Client: The target is a cupin domain-containing protein from a Thermoplasmatota archaeon.

Its sequence: MTDKKSIVLDSNKVKSEKVEKGEKIWIQRLITDDEGANNCFMRKFTLEPGASMPLHSHEDTDHVQYILEGMMKVKLGDKIEVVEKDDALYIPSGLPHSYENPYEENIKFLCIVPAGEIQTDIESQ

My starting minibinder: QKGLTKLQRNFKMYAYHLAEVQGYDVKEVKKLSDDEQIEIFAEAIAAQQQKKGQAYKNKLEALFEALKGNPFFARLFEKAFKKIEEAEQ

Predicted structure:
């Protein structure tokens, strides 16, 4: 590879799309292969008040996440945690997890994953 | 929760969920008296502070200033800070 490109973009201009497997959850795909990334992708999630993502797992995808603002209740395997601004999360591949925003403010977080297609398996609760 | 501000409602829900992290059943905690709730919430907040540190304590101080006009929250924060200080000794 002899031609390297970099990018700076304003996340506020990136299209927000509904996450169909959840409720009141929006994703912005900030950095993907469309932006030239080939090792990791960066997504930004917004969960509105009352949002939920059911218990799910990703077989081949680790997640690292950073909470930008707000807070939410998460289930990570068998543990319940409340995550809030400036928390970092590591979710290994295969670990069941869920999100709920029972609070009256949005929560926003970054989610960084390896490049590639993500398989999401909805779990029984 | 008529008569509470948005910040008050969010913080009380947060306190319930910190108690849940400590193993309490939120439905049962909601049935308890204010005194019993304050003790549980203060213990749970202190436990969360132990996991985090000074930046979290600074956030608790800012929240206290914003919420101290309500007697329930004033008592809660005062008890939480006492528990945090006792753990530091």
């Amino acid at each position: 590879m002899t031609d390297k490109k970099s990018i700076v973009l304003d996340s506020n201009k990136v299209k927000s799309e509904k996450v169909e497997k959840g409720e009141k959850i929006w994703i912005q795909r900030l950095i993907t292969d469309d932006e030239g990334a080939n090792n990791c992708f960066m997504r930004k999630f917004t969960l509105e008040p009352g949002a939920s993502m059911p218990l799910h797992s990703h077989e081949d995808t680790d997640h690292v996440q950073y909470i930008l603002e707000g807070m939410m209740k998460v289930k990570l395997g068998d543990k319940i945690e409340v995550v809030e601004k400036d928390d970092a999360l590591y979710i290994p591949s295969g670990l069941p997890h869920s999100y709920e925003n029972p609070y009256e403010e949005n929560i926003k977080f970054l989610c960084i994953v390896p490049a590639g297609e993500i398989q999401t398996d909805i779990e029984s609760q | 929760q008529k008569g509470l501000t948005k910040l008050q409602r969010n913080f009380k829900m947060y306190a319930y969920h910190l108690a849940e992290v400590q193993g309490y059943d939120v439905k049962e905690v909601k049935k308890l008296s204010d005194d019993e709730q304050i003790e549980i919430f203060a213990e749970a907040i202190a436990a969360q502070q132990q996991k985090k540190g000074q930046a979290y304590k600074n956030k608790l101080e800012a929240l206290f200033e914003a919420l101290k006009g309500n007697p329930f929250f004033a008592r809660l924060f005062e008890k939480a800070f006492k528990k945090i200080e006792e753990a530091e000794q």

What is the site like?

Consultant: It spans strands and loops, where the target's M71, I80, V82, P102 and Y103 lie among K73 and the acidic E81, E84, D87, E104 and E105. All structures and binding effects here are computed, not measured.

Client: The binder's Q48, in helix 3, only grazes the target's V82 and E84. Should I expect Q48R to boost binding?

Consultant: Yes, a boost is predicted. R48 forms salt bridges with E84 and D87 and hydrogen-bonds to V82's backbone, so a long, positive side chain seems to suit this acidic patch. This becomes the current lead.

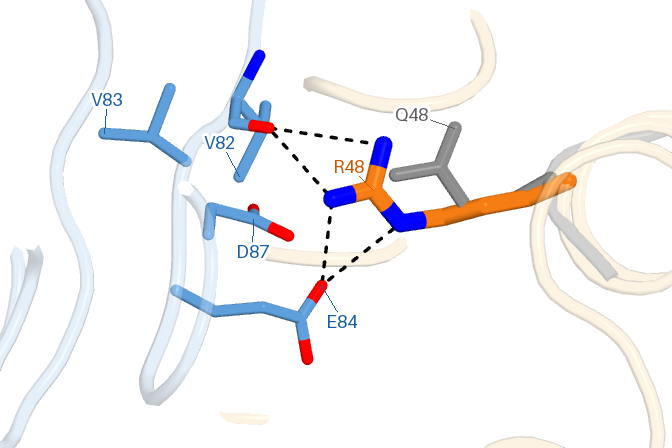
Q48R near the target's V82, E84 and D87, with the old side chain gray, the new orange and target residues blue. Throughout, dashed lines are the polar contacts of just the one model drawn; only those that persist from model to model count as bonds in the text.

Client: The binder's K6, in helix 1, meets the target's E104 and E105; K52, in helix 3, meets E84 and D87. With K6Y+K52N, would binding suffer?

Consultant: Yes, predicted binding suffers badly. The variant cannot be placed reliably, so its contacts are unknown. Removing two lysines that pair with acids may be why.

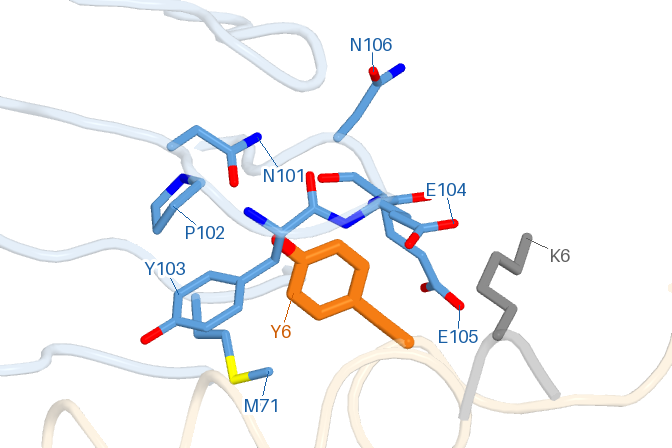
K6Y, overlaid on the earlier pose, near the target's E104 and E105.

Client: I'm planning K6N+K52R at those same lysines. What happens to binding?

Consultant: Expect a sharp decrease. R52 bridges to E84 and D87, but N6 has no stable contact, and the binder's R9 and Y14 lose bonds. I suspect helix 1 loosens, though neither replacement is isolated.

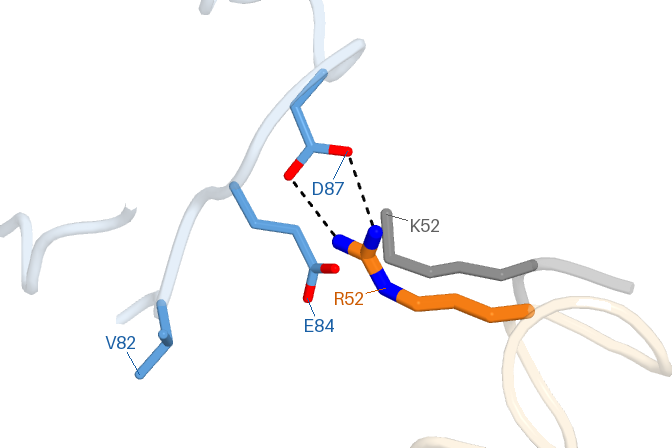
K52R beside the target's E84 and D87.

Client: The binder's R9, in helix 1, pairs with the target's E104. Should I expect a boost from R9A?

Consultant: No, expect a steep decline. Alanine loses the salt bridge, and the binder's Y14 lets go of the target's E84. That charge pair probably steadies the helix.

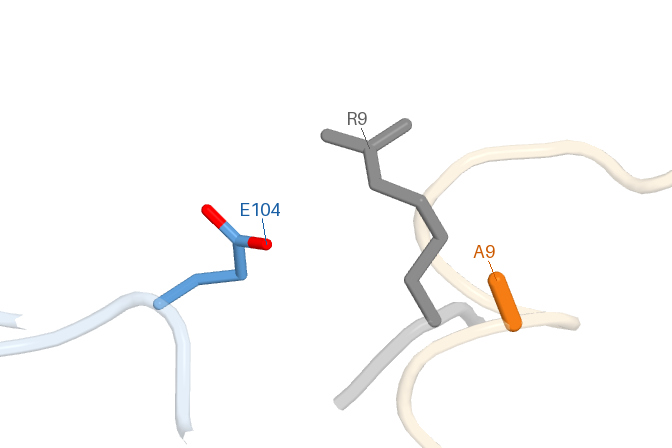
R9A near the target's E104.

Client: L18, also in helix 1, rests against the target's V82. Would binding suffer with L18K?

Consultant: Yes, modelled binding suffers greatly. K18 bridges to the target's E84, but the binder's R48 loses its hydrogen bond to V82. The new charge apparently cannot make up for that bond and leucine's nonpolar contact.

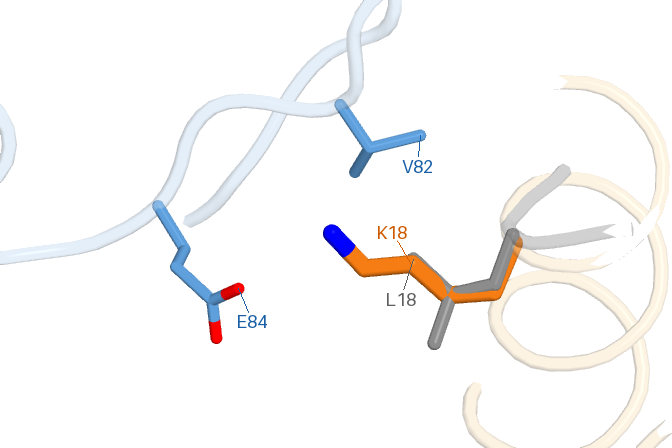
L18K beside the target's V82 and E84.

Client: Further along, V21 touches the target's I80 and E81. What happens if I introduce V21L?

Consultant: Predicted binding stays about level. L21 also reaches V82, but the binder's M13, L18 and E20 lose contacts, perhaps cancelling the gain. The current lead keeps V21.

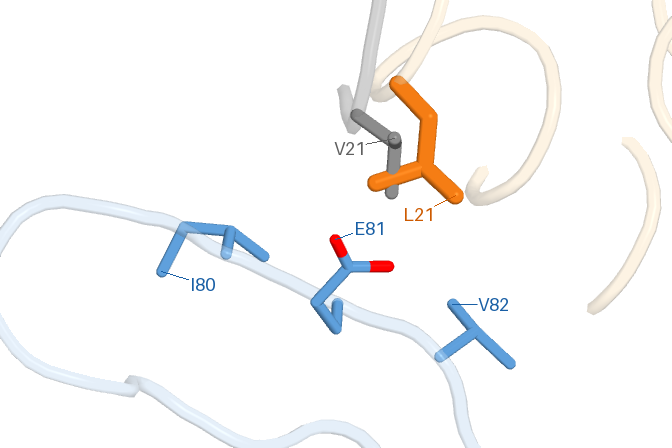
V21L against the target's I80, E81 and V82.

Client: H17, in helix 1, lies against the target's K73, P102 and Y103, hydrogen-bonding to Y103. Should H17F boost binding?

Consultant: No, expect a large decline. Phenylalanine keeps those neighbors and adds V82, but cannot make the hydrogen bond, and the binder's N10 loses packing against the target's E104. Polarity may matter more than bulk here.

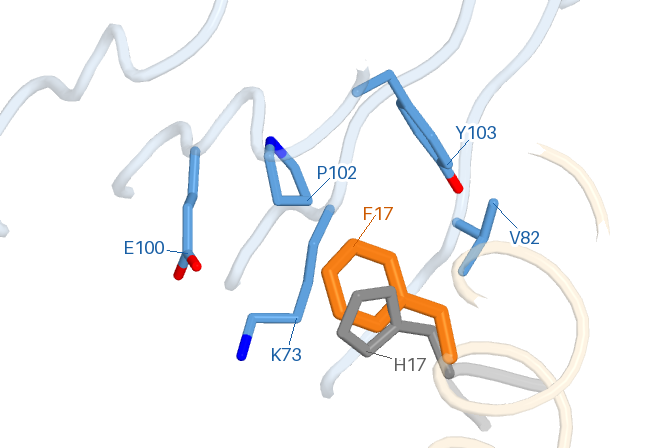
H17F among the target's K73, V82, P102 and Y103.

Client: The binder's R48 holds the target's V82, E84 and D87. If R48N were made, would binding suffer?

Consultant: Yes, it is expected to. N48 merely brushes E84; it is uncharged and probably too short for arginine's bonds.

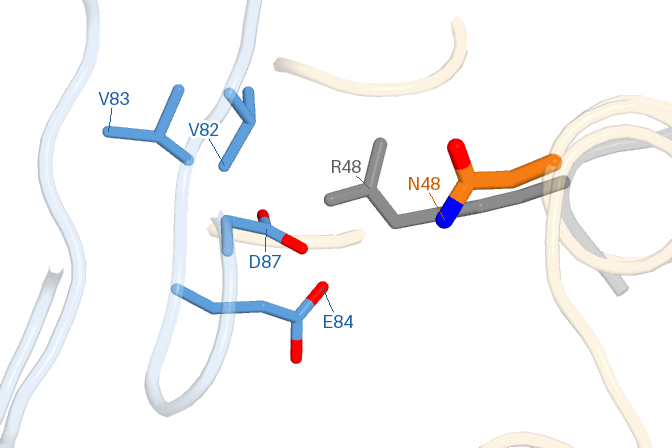
R48N near the target's V82, E84 and D87.

Client: In helix 1, N10 touches the target's Y103 and bonds to E104's backbone, while E20 pairs with K73 and touches I80. What happens with N10Q+E20Q?

Consultant: Computed binding decreases sharply. Q10 bonds to E104, though no longer to its backbone, and Q20 trades the salt bridge for a hydrogen bond. The binder's R9 and Y14 lose bonds too. Either replacement could be responsible.

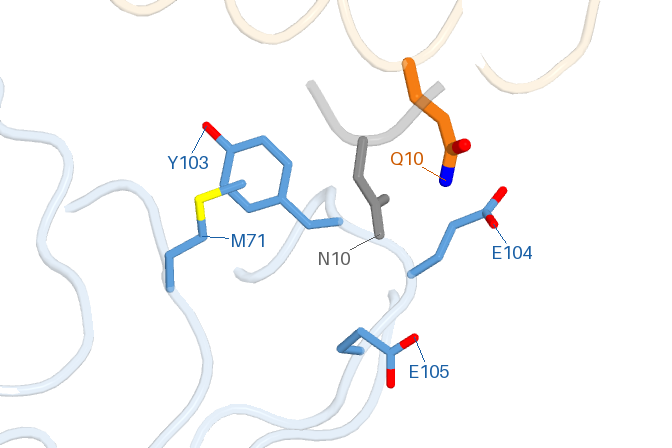
N10Q beside the target's Y103 and E104.

Client: One turn from N10, Y14 contacts the target's M71 and V82 and hydrogen-bonds to E84. Should I expect N10T+Y14F to boost binding?

Consultant: No, expect a decline. T10 only skims the target's M71 and Y103, and F14 keeps M71 and V82 but loses E84. Both give up a hydrogen bond, a plausible cause.

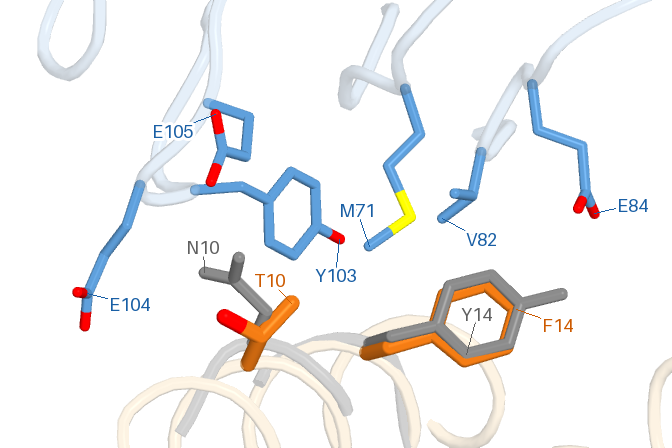
N10T+Y14F near the target's M71, V82, E84 and Y103.

Client: The binder's K52 touches the target's E84 and pairs with D87. Would binding suffer with K52N alone?

Consultant: Yes, predicted binding suffers. N52 makes no lasting contact, presumably lacking the reach and charge.

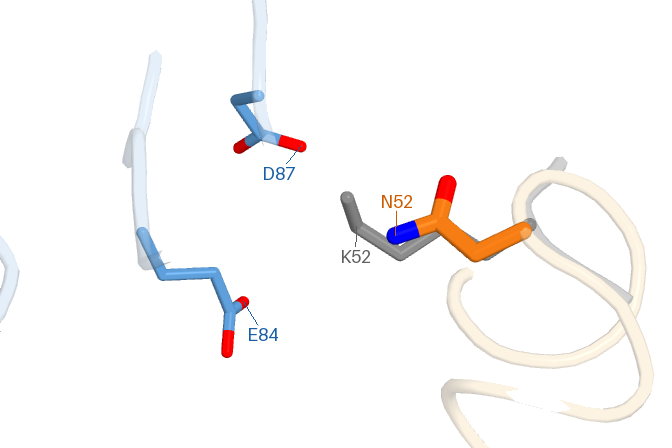
K52N near the target's E84 and D87.

Client: I'm planning H17N+K27A for this round. H17 meets the target's K73, P102 and Y103; K27, in helix 2, has no stable target contact. What happens?

Consultant: Predicted binding increases, and both join Q48R in the current lead. N17 keeps the Y103 hydrogen bond without the ring's packing, and the binder's R48 settles against the target's V82. A small polar residue may fit better, but the two effects are not separated.

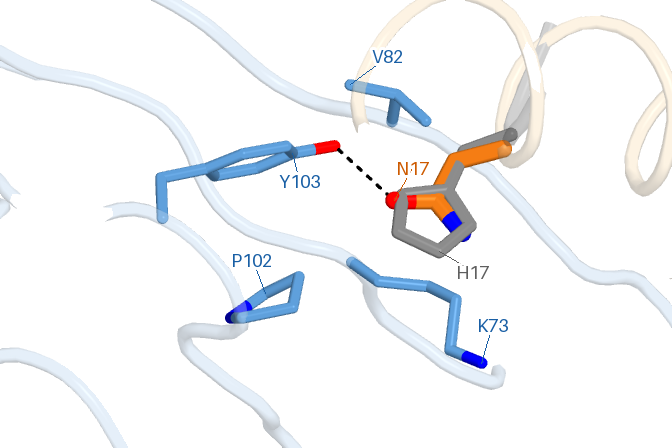
H17N near the target's K73, P102 and Y103.

Client: The binder's N10 still touches the target's Y103 and bonds to E104's backbone. Should N10T alone boost binding?

Consultant: No, expect a decline. T10 grazes M71 and Y103 without that bond, and the binder's Y14 and R48 lose bonds too. Threonine's hydroxyl probably cannot reach as far as asparagine's amide.

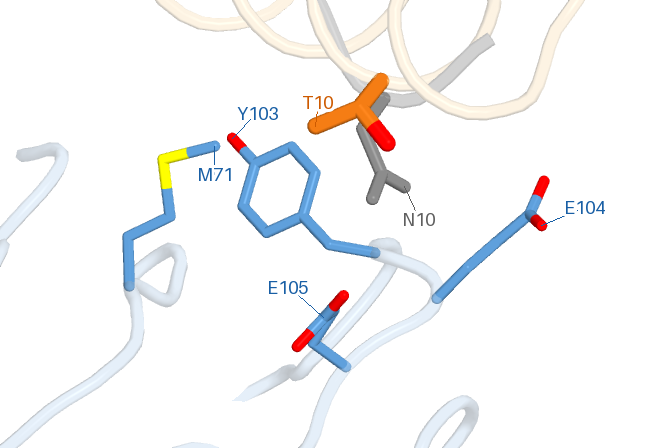
N10T near the target's M71, Y103 and E104.

Client: The binder's Y14 still meets the target's M71, V82 and E84. If Y14H were made, would binding suffer?

Consultant: Yes, a heavy loss is predicted. H14 keeps M71 and bonds to the target's Y103, but leaves V82 and E84. The smaller ring seems unable to span the patch.

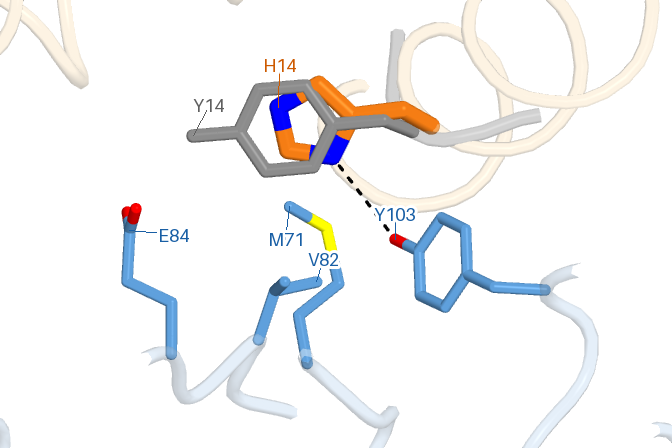
Y14H among the target's M71, V82, E84 and Y103.

Client: N58, in helix 4, has no lasting target contact. What happens if I introduce N58Q?

Consultant: Modelled binding roughly stays put, probably because Q58 finds no partner either. The current lead stands.

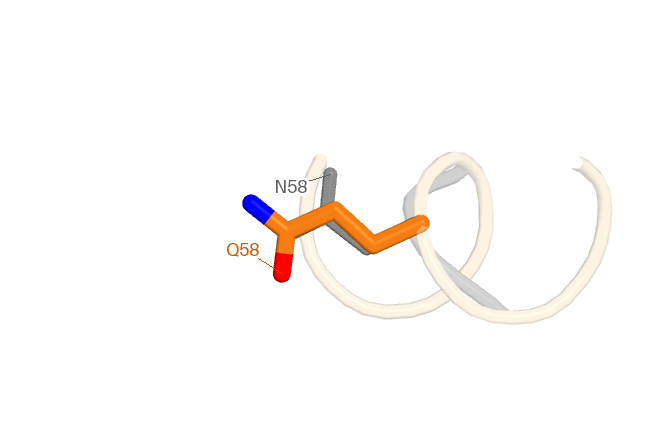
N58Q, with no target residue close enough to show.

Client: A62, in the same helix, is also off the interface. Should I expect A62E to boost binding?

Consultant: No, expect little change. E62 appears too remote to engage the target, and is not kept.

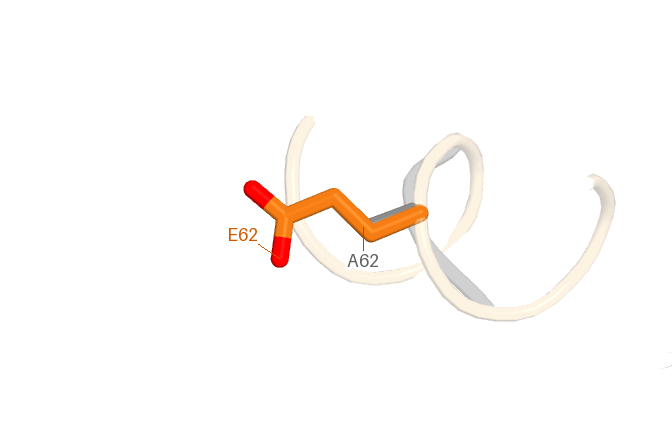
A62E, with no target residue nearby.

Client: Neither K12 in helix 1 nor Q49 in helix 3 holds the target. Would binding suffer with K12L+Q49W?

Consultant: No, it is predicted to hold about steady. Neither new residue engages the target. The binder's K6 gains contacts with the target's E104 and E105, and it is unclear why that brings no benefit. Neither replacement is kept.

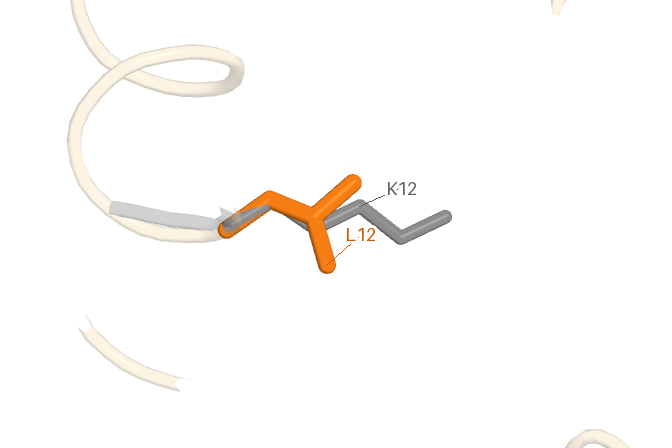
K12L, with no target residue in view.

Client: Which design comes out best?

Consultant: The one carrying H17N+K27A+Q48R, predicted to bind far better than the start, with a confidently modelled interface.

Its sequence: QKGLTKLQRNFKMYAYNLAEVQGYDVAEVKKLSDDEQIEIFAEAIAARQQKKGQAYKNKLEALFEALKGNPFFARLFEKAFKKIEEAEQ

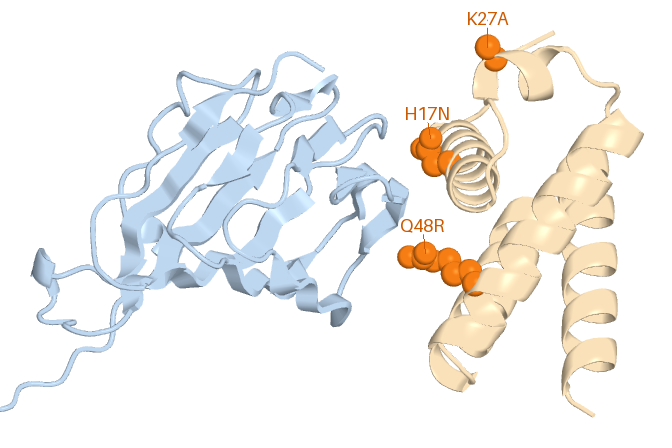
The final complex, target pale blue and binder pale orange, with H17N, K27A and Q48R as orange spheres.

Client: So what does this target want from a binder?

Consultant: The predictions favor long, positive side chains facing its acids: the binder's R48 and K52 at the target's E84 and D87, and R9, probably with K6, at E104 and E105.

Along helix 1, they favor well-placed hydrogen bonds: from the binder's N10 to E104's backbone, from Y14 to E84 with its ring against M71 and V82, and from a polar residue at 17 to Y103. Nonpolar side chains at binder positions 18 and 21 cover the target's V82 and I80, with valine or leucine about equal at 21.

They argue against short, neutral residues at binder positions 9, 48 and 52, threonine at 10, histidine at 14 and phenylalanine at 17. Lysine at 18 is also disfavored, so even at this acidic site, positive charge appears useful only in particular places.